# Reshaping a Minibinder for Podocin, Swap by Swap

The target is podocin from Crotalinae, possibly one domain of the full protein.

Target sequence: MILLHSRLSLQIFTKDPLIIDVDGVIYYRVQDAFLAVTKISDVDAATNLLAKAIMKNTLGAQTLSHLISDREKIAKEIQVLLDNITRDWGVKVEHVEIKNVKTQVNVRGSV

Starting minibinder sequence, the first working design: QKKERSERLAAIAMTLVDMFEEDSYEDDDDDVIELVEALLAQLKEKAKNGSKSLKKYIDALEEKIEEYKEAKEEKRKQ

This is the structural model for those sequences.
Amino acid sequence: MILLHSRLSLQIFTKDPLIIDVDGVIYYRVQDAFLAVTKISDVDAATNLLAKAIMKNTLGAQTLSHLISDREKIAKEIQVLLDNITRDWGVKVEHVEIKNVKTQVNVRGSV
Amino acid sequence: QKKERSERLAAIAMTLVDMFEEDSYEDDDDDVIELVEALLAQLKEKAKNGSKSLKKYIDALEEKIEEYKEAKEEKRKQ
């Protein structure tokens, strides 16, 4: 099966609190095409919407400092959770990356 | 561990509804509702298999979906 990727951009309110812009990438493939066409009407839309919700929920519980220091662990947690849910519609999530993290406020060293 | 994942599923579904209540309405509203209902189906299956604590999350989520659908229908009439 062909590996697909999707780029996501979200605005997240962290635990600090801070408003951050986060870019992410998900890498996924259709593992079971029958489930992908019978369980949900648009598997790509569903997977992308779910990924946004998981990232917002997961990253909103983090401080910026913790997100930066544990980025790979947090990305792995997101991947595992996303993959567990998307199996119901035949999608395997292979990898999640948190690419860019930017604060919207650039005054007073909010980093 | 399995109970914690089920509660995360419920929290994610609630987050999804909240995200699209706050954002501008988009053409993918039906995609959101369908996704939330798919997550509900997974939660209900887990509740059948002995995770009875999920019932309160399922009830809350169904109520929130109903409120969302009513609000969208009311806005459409205007």
């Amino acid at each position: 099966m062909i590996l697909l990727h999707s780029r996501l951009s979200l605005q997240i309110f962290t635990k600090d609190p801070l408003i951050i812009d986060v870019d992410g990438v998900i890498y996924y493939r259709v593992q079971d095409a029958f489930l992908a066409v019978t369980k949900i009407s648009d598997v790509d839309a569903a997977t992308n919407l779910l990924a946004k919700a998981i990232m917002k929920n997961t990253l909103g519980a983090q401080t910026l400092s913790h997100l930066i220091s544990d980025r790979e662990k947090i990305a792995k947690e997101i991947q595992v959770l996303l993959d567990n849910i998307t199996r119901d519609w035949g999608v395997k999530v292979e990898h999640v990356e948190i690419k860019n993290v930017k604060t919207q406020v650039n005054v007073r060293g909010s980093v | 561990q399995k109970k914690e994942r089920s509660e995360r599923l419920a929290a994610i579904a609630m987050t999804l509804v909240d995200m699209f209540e706050e954002d501008s309405y988009e053409d993918d509203d039906d995609d959101v509702i369908e996704l939330v209902e798919a997550l509900l189906a997974q939660l209900k299956e887990k509740a059948k298999n002995g995770s009875k604590s999920l019932k309160k999350y399922i009830d809350a989520l169904e109520e929130k979906i109903e409120e969302y659908k009513e609000a969208k229908e009311e806005k459409r009439k205007q």

Every structure here was modelled, and every change in binding was predicted, not measured.

## E34W/Q42R

Both swaps fell on the binder's helix 2. The effect of E34W/Q42R on binding was predicted to be negative. In the working design, the binder's E34 rested against target I40 and S41 and hydrogen-bonded to S41, both to its side chain and to its backbone. W34 gave up S41 and lay against target K39, I40 and W89, with a hydrogen bond to the backbone of K39. R42 gained a salt bridge with target D88 and a hydrogen bond to N84, but lost Q42's hydrogen bond to the backbone of I85. The lost polar contacts at S41 may have cost more than the new ones returned, though the two swaps were not separated. The working design stayed as it was.

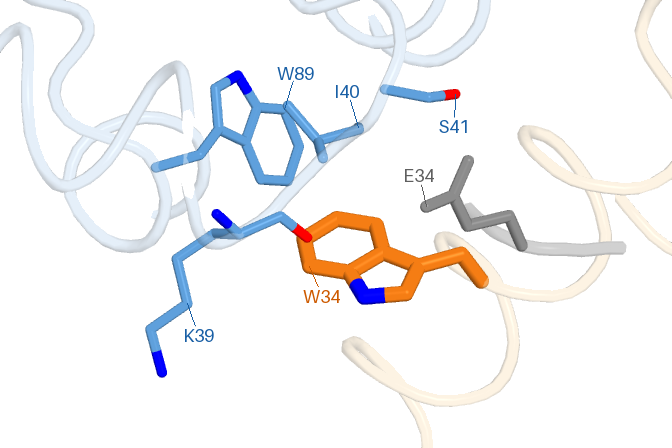
Close-up of E34W, with the old side chain in gray, the new one in orange and target residues K39, I40, S41 and W89 in blue. Dashes in these pictures mark polar contacts in a single prediction; the text follows the consensus of the predictions, so the two can differ.

## D31H/Q42W

Helix 2 of the binder changed again, at two other side chains' expense. The D31H/Q42W variant showed poorer predicted binding. D31 had sat near target D42, two negative charges side by side. H31 removed that clash and settled against target D42 and A45. At the other position, W42 kept its hold on target D88, now with a hydrogen bond, but lost the one Q42 had made to the backbone of I85. The binder's L39 also lost its contact with target L50. That loss, along with the missing bond at I85, may have outweighed the relief at D42. Neither swap was carried forward.

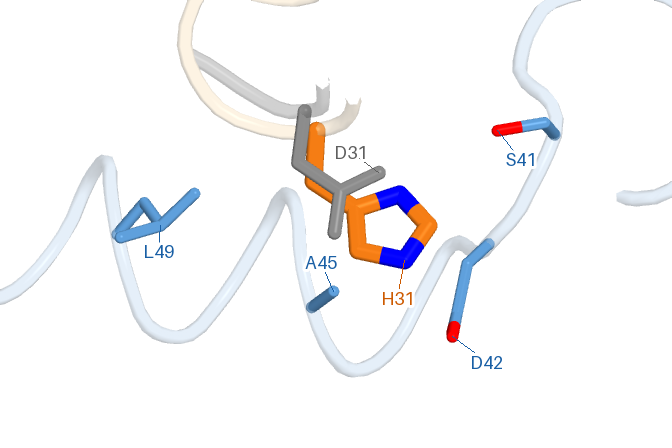
Close-up of D31H, showing target residues S41, D42, A45 and L49.

## F20L/S24E

F20 sat near the end of the binder's helix 1, and S24 in the loop after it. Predicted affinity after F20L/S24E stood above that of the working design. The contacts do not readily explain why. F20 had lain against target L49, whereas L20 made no lasting contact with the target. S24 had touched nothing, and E24 only grazed target Q11. Elsewhere, the binder's M19 let go of target K52, and D31 no longer sat close enough to D42 for their like charges to oppose each other. That last change may have helped, but it is only an inference. Both swaps were kept, so the working design now carried L20 and E24.

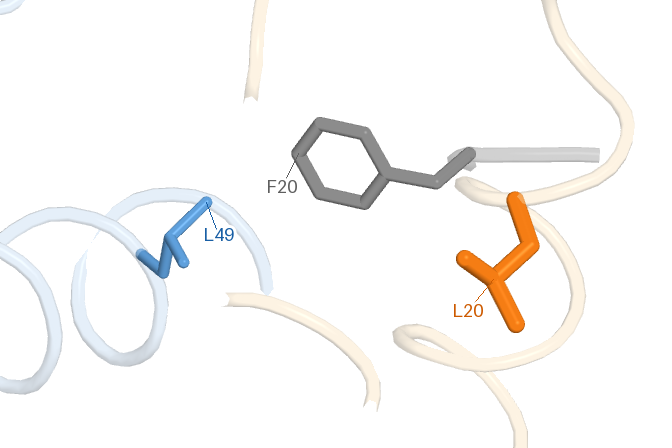
Close-up of F20L, with target residue L49.

## D31E/L35A

These swaps lengthened one acidic side chain on helix 2 and cut back a large nonpolar one. According to the prediction, D31E/L35A made the binder much worse at holding the target. L35 had rested against target L49, L50 and W89; the small A35 reached only A46. E31 came back within range of target D42, restoring the pairing of like charges, while also touching A45. A new hydrogen bond from Q42 to target D88 and a contact between L16 and L49 did not make up the difference. Lost nonpolar contact at position 35 is a likely cause, with charge repulsion a possible second. The working design was unchanged.

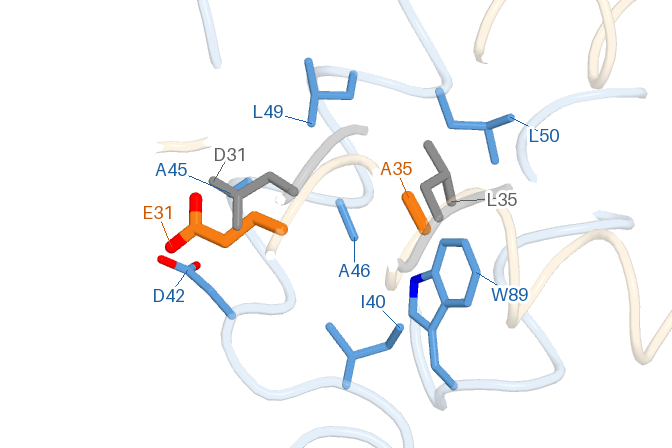
Close-up of L35A and D31E, with target residues I40, D42, A45, A46, L49, L50 and W89.

## R8A/L39K

Here the binder changed on both helices: R8 on helix 1 and L39 on helix 2. What followed for binding was a large predicted impairment. R8 had formed a salt bridge with target E77, hydrogen-bonded to T58 and lain along L81. L39 had lightly touched target L50 and I85. The model did not settle on a reliable arrangement for the variant, so its new contacts cannot be read. Alanine has no charge with which to answer E77, and lysine puts a charge where a nonpolar side chain had met nonpolar neighbors. Either could have contributed, and the pair was not split. R8 and L39 stayed.

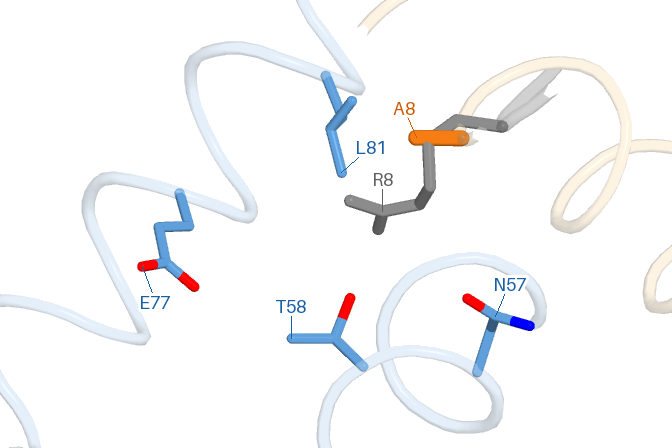
Close-up of R8A, with target residues N57, T58, E77 and L81.

## R5M/A38L

Both swaps put a larger nonpolar side chain at the edge of the interface. The effect of R5M/A38L on binding was predicted to be neutral. On helix 1, R5 had only grazed target N84, while M5 lay against both N84 and L81. On helix 2, A38 had just reached target I40 and W89, and L38 met them more fully. In exchange, the binder's R8 lost its hydrogen bond to target T58, and Q42 lost its bond to the backbone of I85. The added nonpolar contact may simply have been offset by those polar losses. The working design kept R5 and A38.

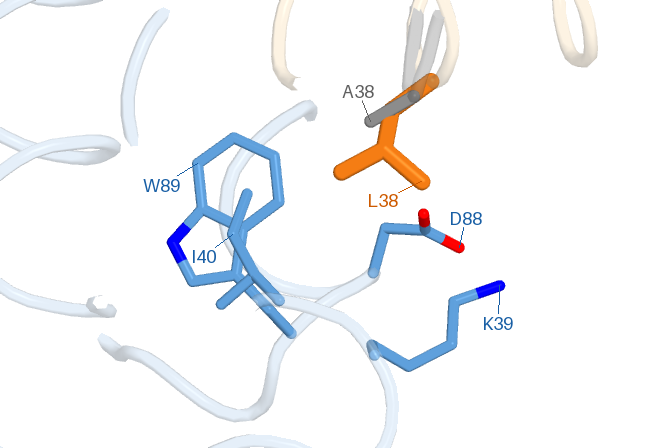
Close-up of A38L, with target residues K39, I40, D88 and W89.

## R5F/Q42T

R5 changed again, this time to an aromatic residue, alongside a shorter polar side chain at position 42. The R5F/Q42T variant showed essentially unchanged predicted binding. F5 settled against target L81, N84 and I85, well beyond R5's light touch on N84. T42, however, only skimmed target D88, and Q42's hydrogen bond to the backbone of I85 was gone. Gains at one end of the interface may have balanced losses at the other. The working design carried on without either swap.

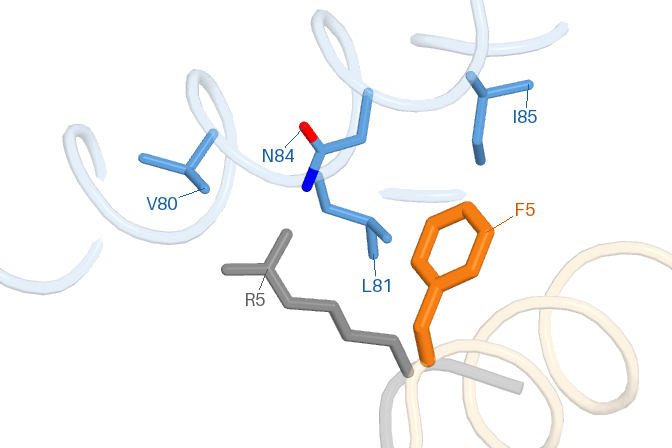
Close-up of R5F, with target residues V80, L81, N84 and I85.

## E22D/A38L

This design shortened an acidic loop residue of the binder and brought back leucine at position 38. Predicted affinity after E22D/A38L stood about level with that of the working design. E22 had formed a salt bridge with target K56. D22 kept the negative charge but, one carbon shorter, made no lasting contact. L38 rested against target W89. The surroundings shifted too: the binder's Y25 took up contact with target K52 and K56, and D28 with L49, while Q42 lost its hold on I85 and D88. These exchanges may have cancelled out. Neither swap was adopted.

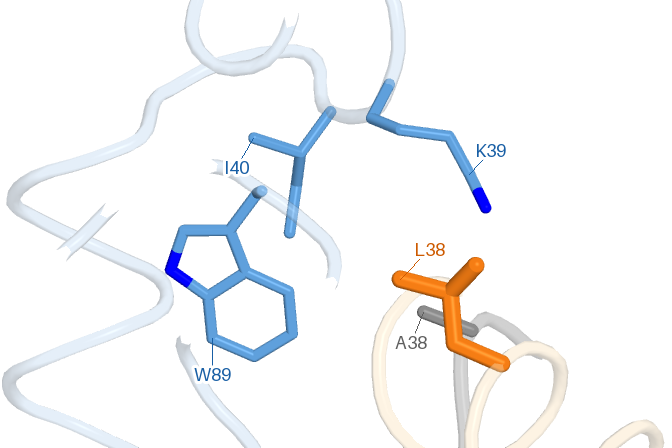
Close-up of A38L in the design that also carried E22D, with target residues K39, I40 and W89.

## R8S/Q42W

R8 was tested again, now as a small polar residue, together with tryptophan at position 42. According to the prediction, R8S/Q42W made the binder worse at holding the target. S8 made no steady contact, so the salt bridge with target E77, the hydrogen bond to T58 and the contact with L81 all disappeared. W42 also found no lasting partner, losing Q42's links to the backbone of I85 and to D88. Serine is polar but uncharged and short, so it could not replace arginine's pairing with E77, a plausible part of the loss. The working design was retained.

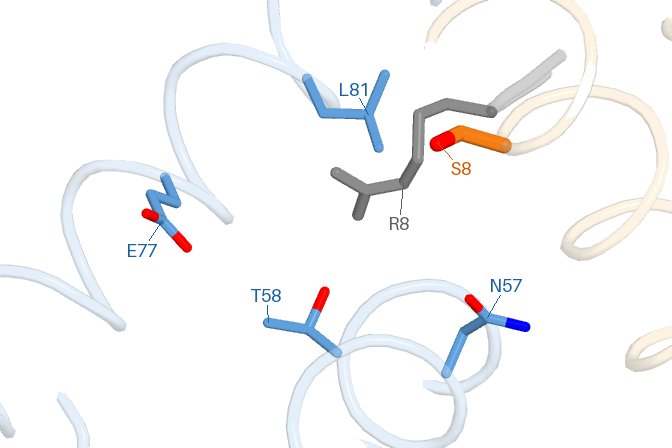
Close-up of R8S, with target residues N57, T58, E77 and L81.

## Y25W/Q42R

Arginine returned to position 42, this time with a swap in the binder's loop. What followed for binding was no clear net effect, by prediction. Y25 had hydrogen-bonded to target K56 and to the backbone of Q11, and W25 kept neither bond. R42 formed a salt bridge with target D88, hydrogen-bonded to N84 and its backbone, and lay against I85. A positive side chain beside the negative D88 is a sound match, and it may have paid for what the loop lost. The design was no advance, so Y25 and Q42 remained.

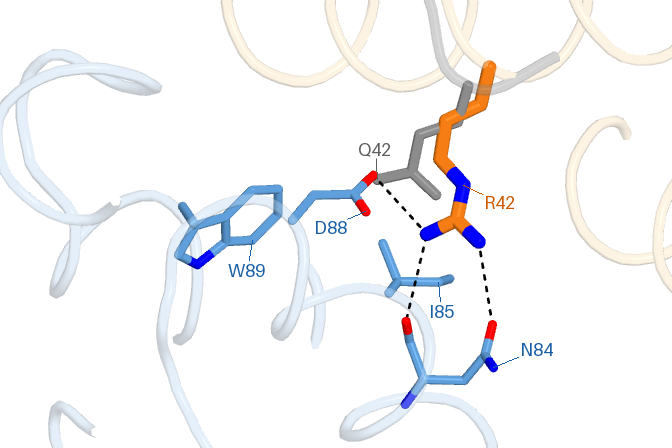
Close-up of Q42R, with target residues N84, I85, D88 and W89.

## L16E/V32W

One swap placed a charge on helix 1, and the other a bulky aromatic on helix 2. The effect of L16E/V32W on binding was predicted to be negative. L16 had rested against target A53; E16 touched both A53 and L49. V32 had lain against L49, which W32 now merely brushed. D31 drew close to target D42 again, bringing back their like charges, and I12 lost its contact with L81. A charged side chain among nonpolar neighbors is a poor match, which may explain part of the result. Both swaps were dropped.

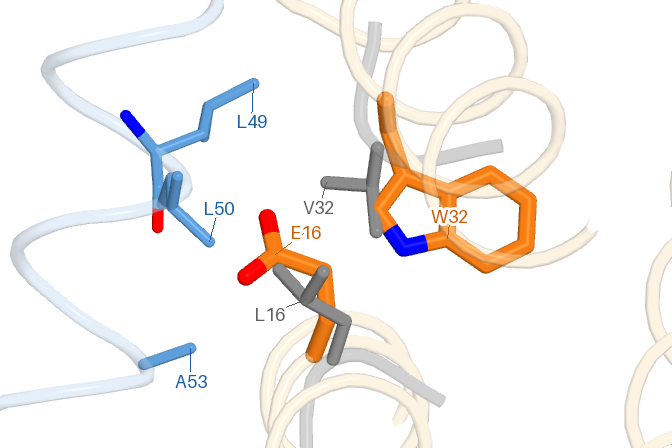
Close-up of L16E and V32W, with target residues L49, L50 and A53.

## L9V/A11L

Both swaps exchanged one nonpolar residue for another on the binder's helix 1. The L9V/A11L variant showed about the same predicted binding. V9 stayed against target I85, just as L9 had. L11, though larger than alanine, still did no more than graze target N57. With the nonpolar character kept and the contacts nearly identical, little change would be expected. The working design held its place.

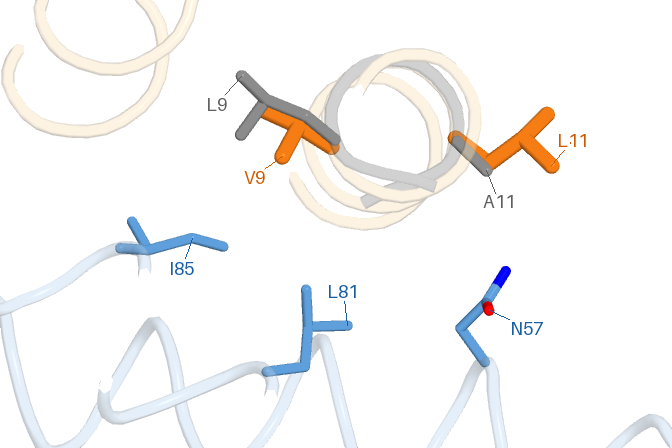
Close-up of L9V and A11L, with target residues N57, L81 and I85.

## L9Q/L16R

The same helix now received two polar replacements for leucine. Predicted affinity after L9Q/L16R stood far below that of the working design. L9 had lain against target I85, and L16 against A53. No trustworthy arrangement emerged for the variant, so what Q9 and R16 might touch is unknown. Placing a polar and a charged side chain where two nonpolar ones had met nonpolar residues is the likeliest reason, though the share of each is unclear. L9 and L16 stayed.

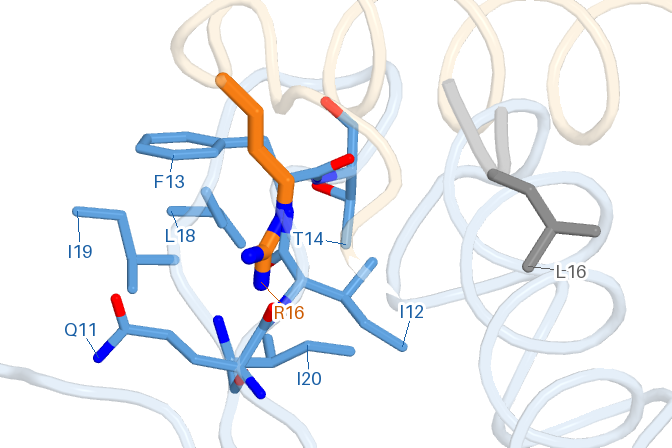
Close-up of L16R, with the variant laid onto the earlier design's pose and target residues Q11, I12, F13, T14, L18, I19 and I20 drawn.

## Y25V/E34N

A loop tyrosine became valine, and E34 on helix 2 became a shorter, uncharged polar residue. According to the prediction, Y25V/E34N made the binder neither clearly better nor worse at holding the target. V25 lost the hydrogen bonds to target K56 and the backbone of Q11. N34 kept a hydrogen bond to S41 but gave up the one to its backbone, as well as the contact with I40. Asparagine's polarity may have preserved enough of the link to S41. The working design still carried Y25 and E34.

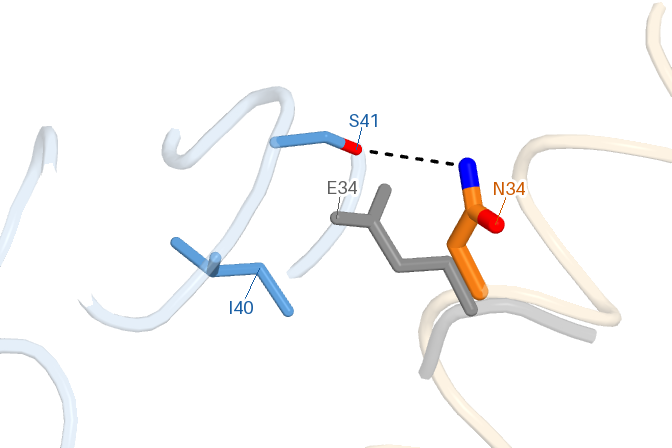
Close-up of E34N, with target residues I40 and S41.

## I12L/E34P

This design made a subtle change on helix 1 and a drastic one on helix 2. What followed for binding was a large predicted impairment. I12 had rested against target I54, N57 and L81, whereas L12 shifted to L50, A53, I54 and I85. P34 merely skimmed S41, losing both hydrogen bonds there. The binder's R8 also lost its salt bridge with target E77 and its bond to T58. Proline tends to disrupt helices, which may account for much of the damage, but I12L was never tested alone. Neither swap was carried forward.

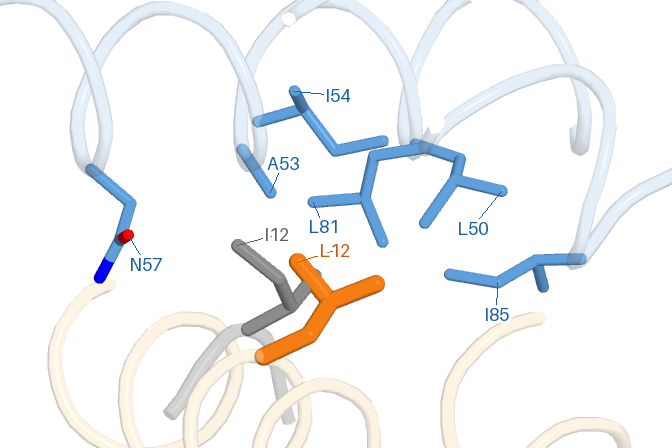
Close-up of I12L, with target residues L50, A53, I54, N57, L81 and I85.

## Y25D/V32W

Tryptophan returned at position 32, paired with an acidic residue in the loop. The effect of Y25D/V32W on binding was predicted to be negative. W32 kept V32's contact with target L49. D25, by contrast, made no steady contact, losing Y25's hydrogen bonds to K56 and the backbone of Q11. M19 and T15 gained contacts with target K52 and N57, but D31 again came near D42. The renewed closeness of like charges may have contributed. The working design remained in place.

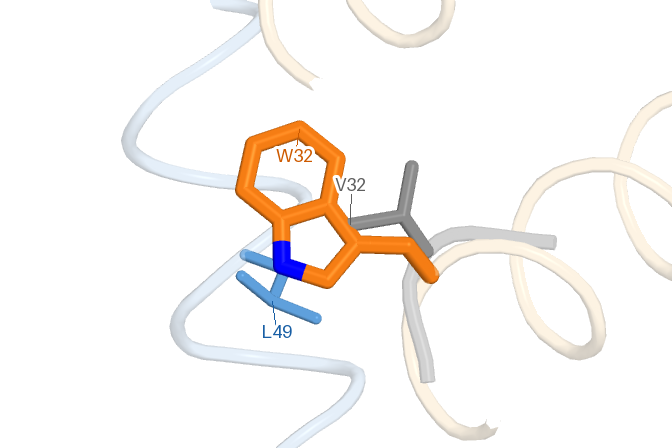
Close-up of V32W, with target residue L49.

## L16A/D31S

One swap trimmed a nonpolar residue on helix 1, and the other removed a negative charge from helix 2. The L16A/D31S variant showed better predicted binding. A16 only skimmed target A53, where L16 had rested more firmly. S31 grazed A45 and L49, much as D31 had, but carried no charge to oppose nearby D42. Around them, the binder's E24 formed a salt bridge with target K52, and Y25 moved against K52 and L49, while I12 lost N57 and L81. The new charge pairing at K52 may have helped, though which swap deserves the credit is unknown. A16 and S31 joined the working design.

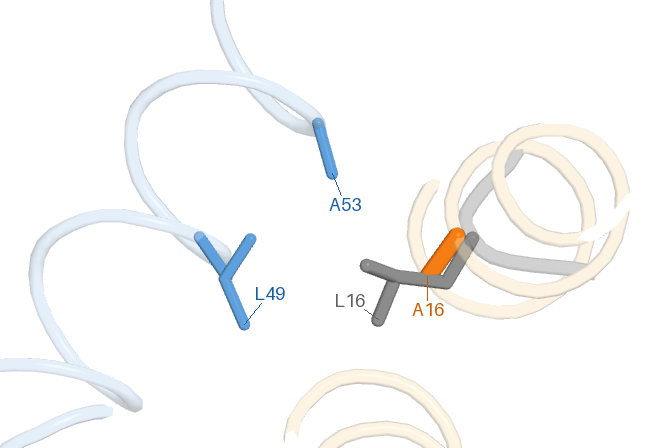
Close-up of L16A, with target residues L49 and A53.

## L35T/L39I

Both swaps altered leucines on the binder's helix 2. Predicted affinity after L35T/L39I stood far below that of the working design. T35 kept contact with target L49 but lost L50. I39 remained against L50, as L39 had. Elsewhere, E24 lost its salt bridge with K52 and R8 its hydrogen bond to N57, while I12 and M19 gained contacts. Threonine is smaller and more polar than leucine, a poorer match for L49 and L50, but the contacts alone hardly account for so large a drop. Both leucines stayed.

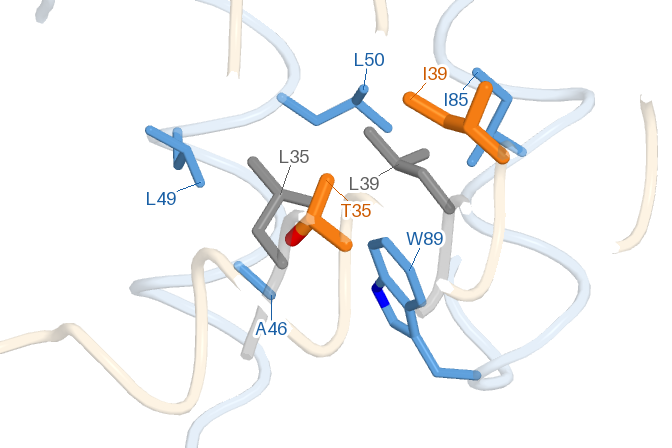
Close-up of L35T and L39I, with target residues A46, L49, L50, I85 and W89.

## R8K/E22R

The last design kept a positive charge at position 8 and reversed the charge at position 22. According to the prediction, R8K/E22R made the binder worse at holding the target. R8 had bridged to target E77, hydrogen-bonded to N57 and T58, and lain along L81. K8 kept N57 and L81 only. R22 lost E22's salt bridge with target K56, and E24 lost its own with K52. Putting a positive residue near positively charged K56 is a likely handicap, added to the weaker grip at position 8. The working design stood.

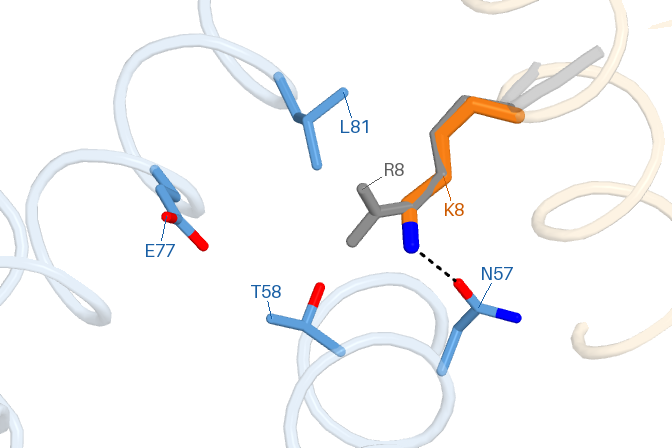
Close-up of R8K, with target residues N57, T58, E77 and L81.

## The final design

The best design overall was the one that carried F20L, S24E, L16A and D31S. Its predicted binding was far better than that of the start.

Final minibinder sequence: QKKERSERLAAIAMTAVDMLEEDEYEDDDDSVIELVEALLAQLKEKAKNGSKSLKKYIDALEEKIEEYKEAKEEKRKQ

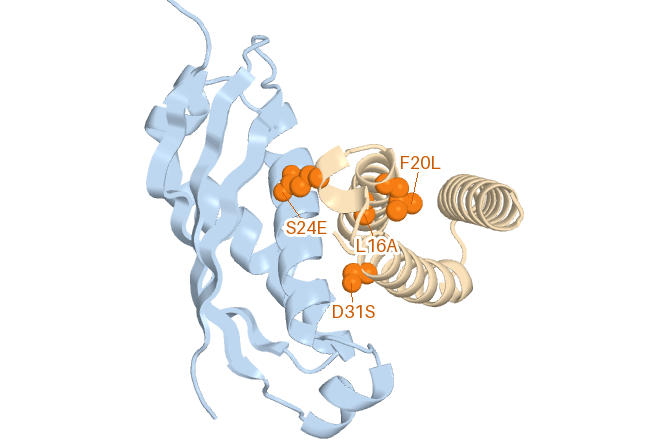
The whole final complex, with the target in pale blue, the binder in pale orange and the side chains that differ from the start as orange spheres.

## What this target wants from a binder

The predictions favor nonpolar side chains on the binder's helix 2 facing target L49 and L50. Leucine at 35 and 39 is the safest choice: every design that changed either fell far behind, although always with a partner swap. Valine suits position 32, since both designs with tryptophan there lost ground.

On helix 1, position 9 calls for a nonpolar residue against target I85; valine served about as well as leucine, while glutamine appeared in a failed pair. Position 16 favors something small and nonpolar. Alanine came with a gain, and both charged replacements came with losses.

Arginine at position 8 fits target E77, N57, T58 and L81. Alanine, serine and lysine all accompanied poorer predictions. At position 34, a polar side chain that can hydrogen-bond to S41 is favored; asparagine was tolerated, but tryptophan and proline were not, each in company with another swap.

Charge deserves care. Acidic loop residues at 22 and 24 can pair with target K56 and K52, and a positive residue at 22 is best avoided. Near target D42, the uncharged serine at 31 looks preferable to an acid, though its gain came together with L16A.

Other positions are more forgiving. Position 42 accepted threonine or arginine without clear loss in some pairings, while tryptophan appeared only in poorer designs. Larger nonpolar residues at 5 and 38 added contacts without predicted benefit, a reminder that more contact does not by itself mean tighter predicted binding.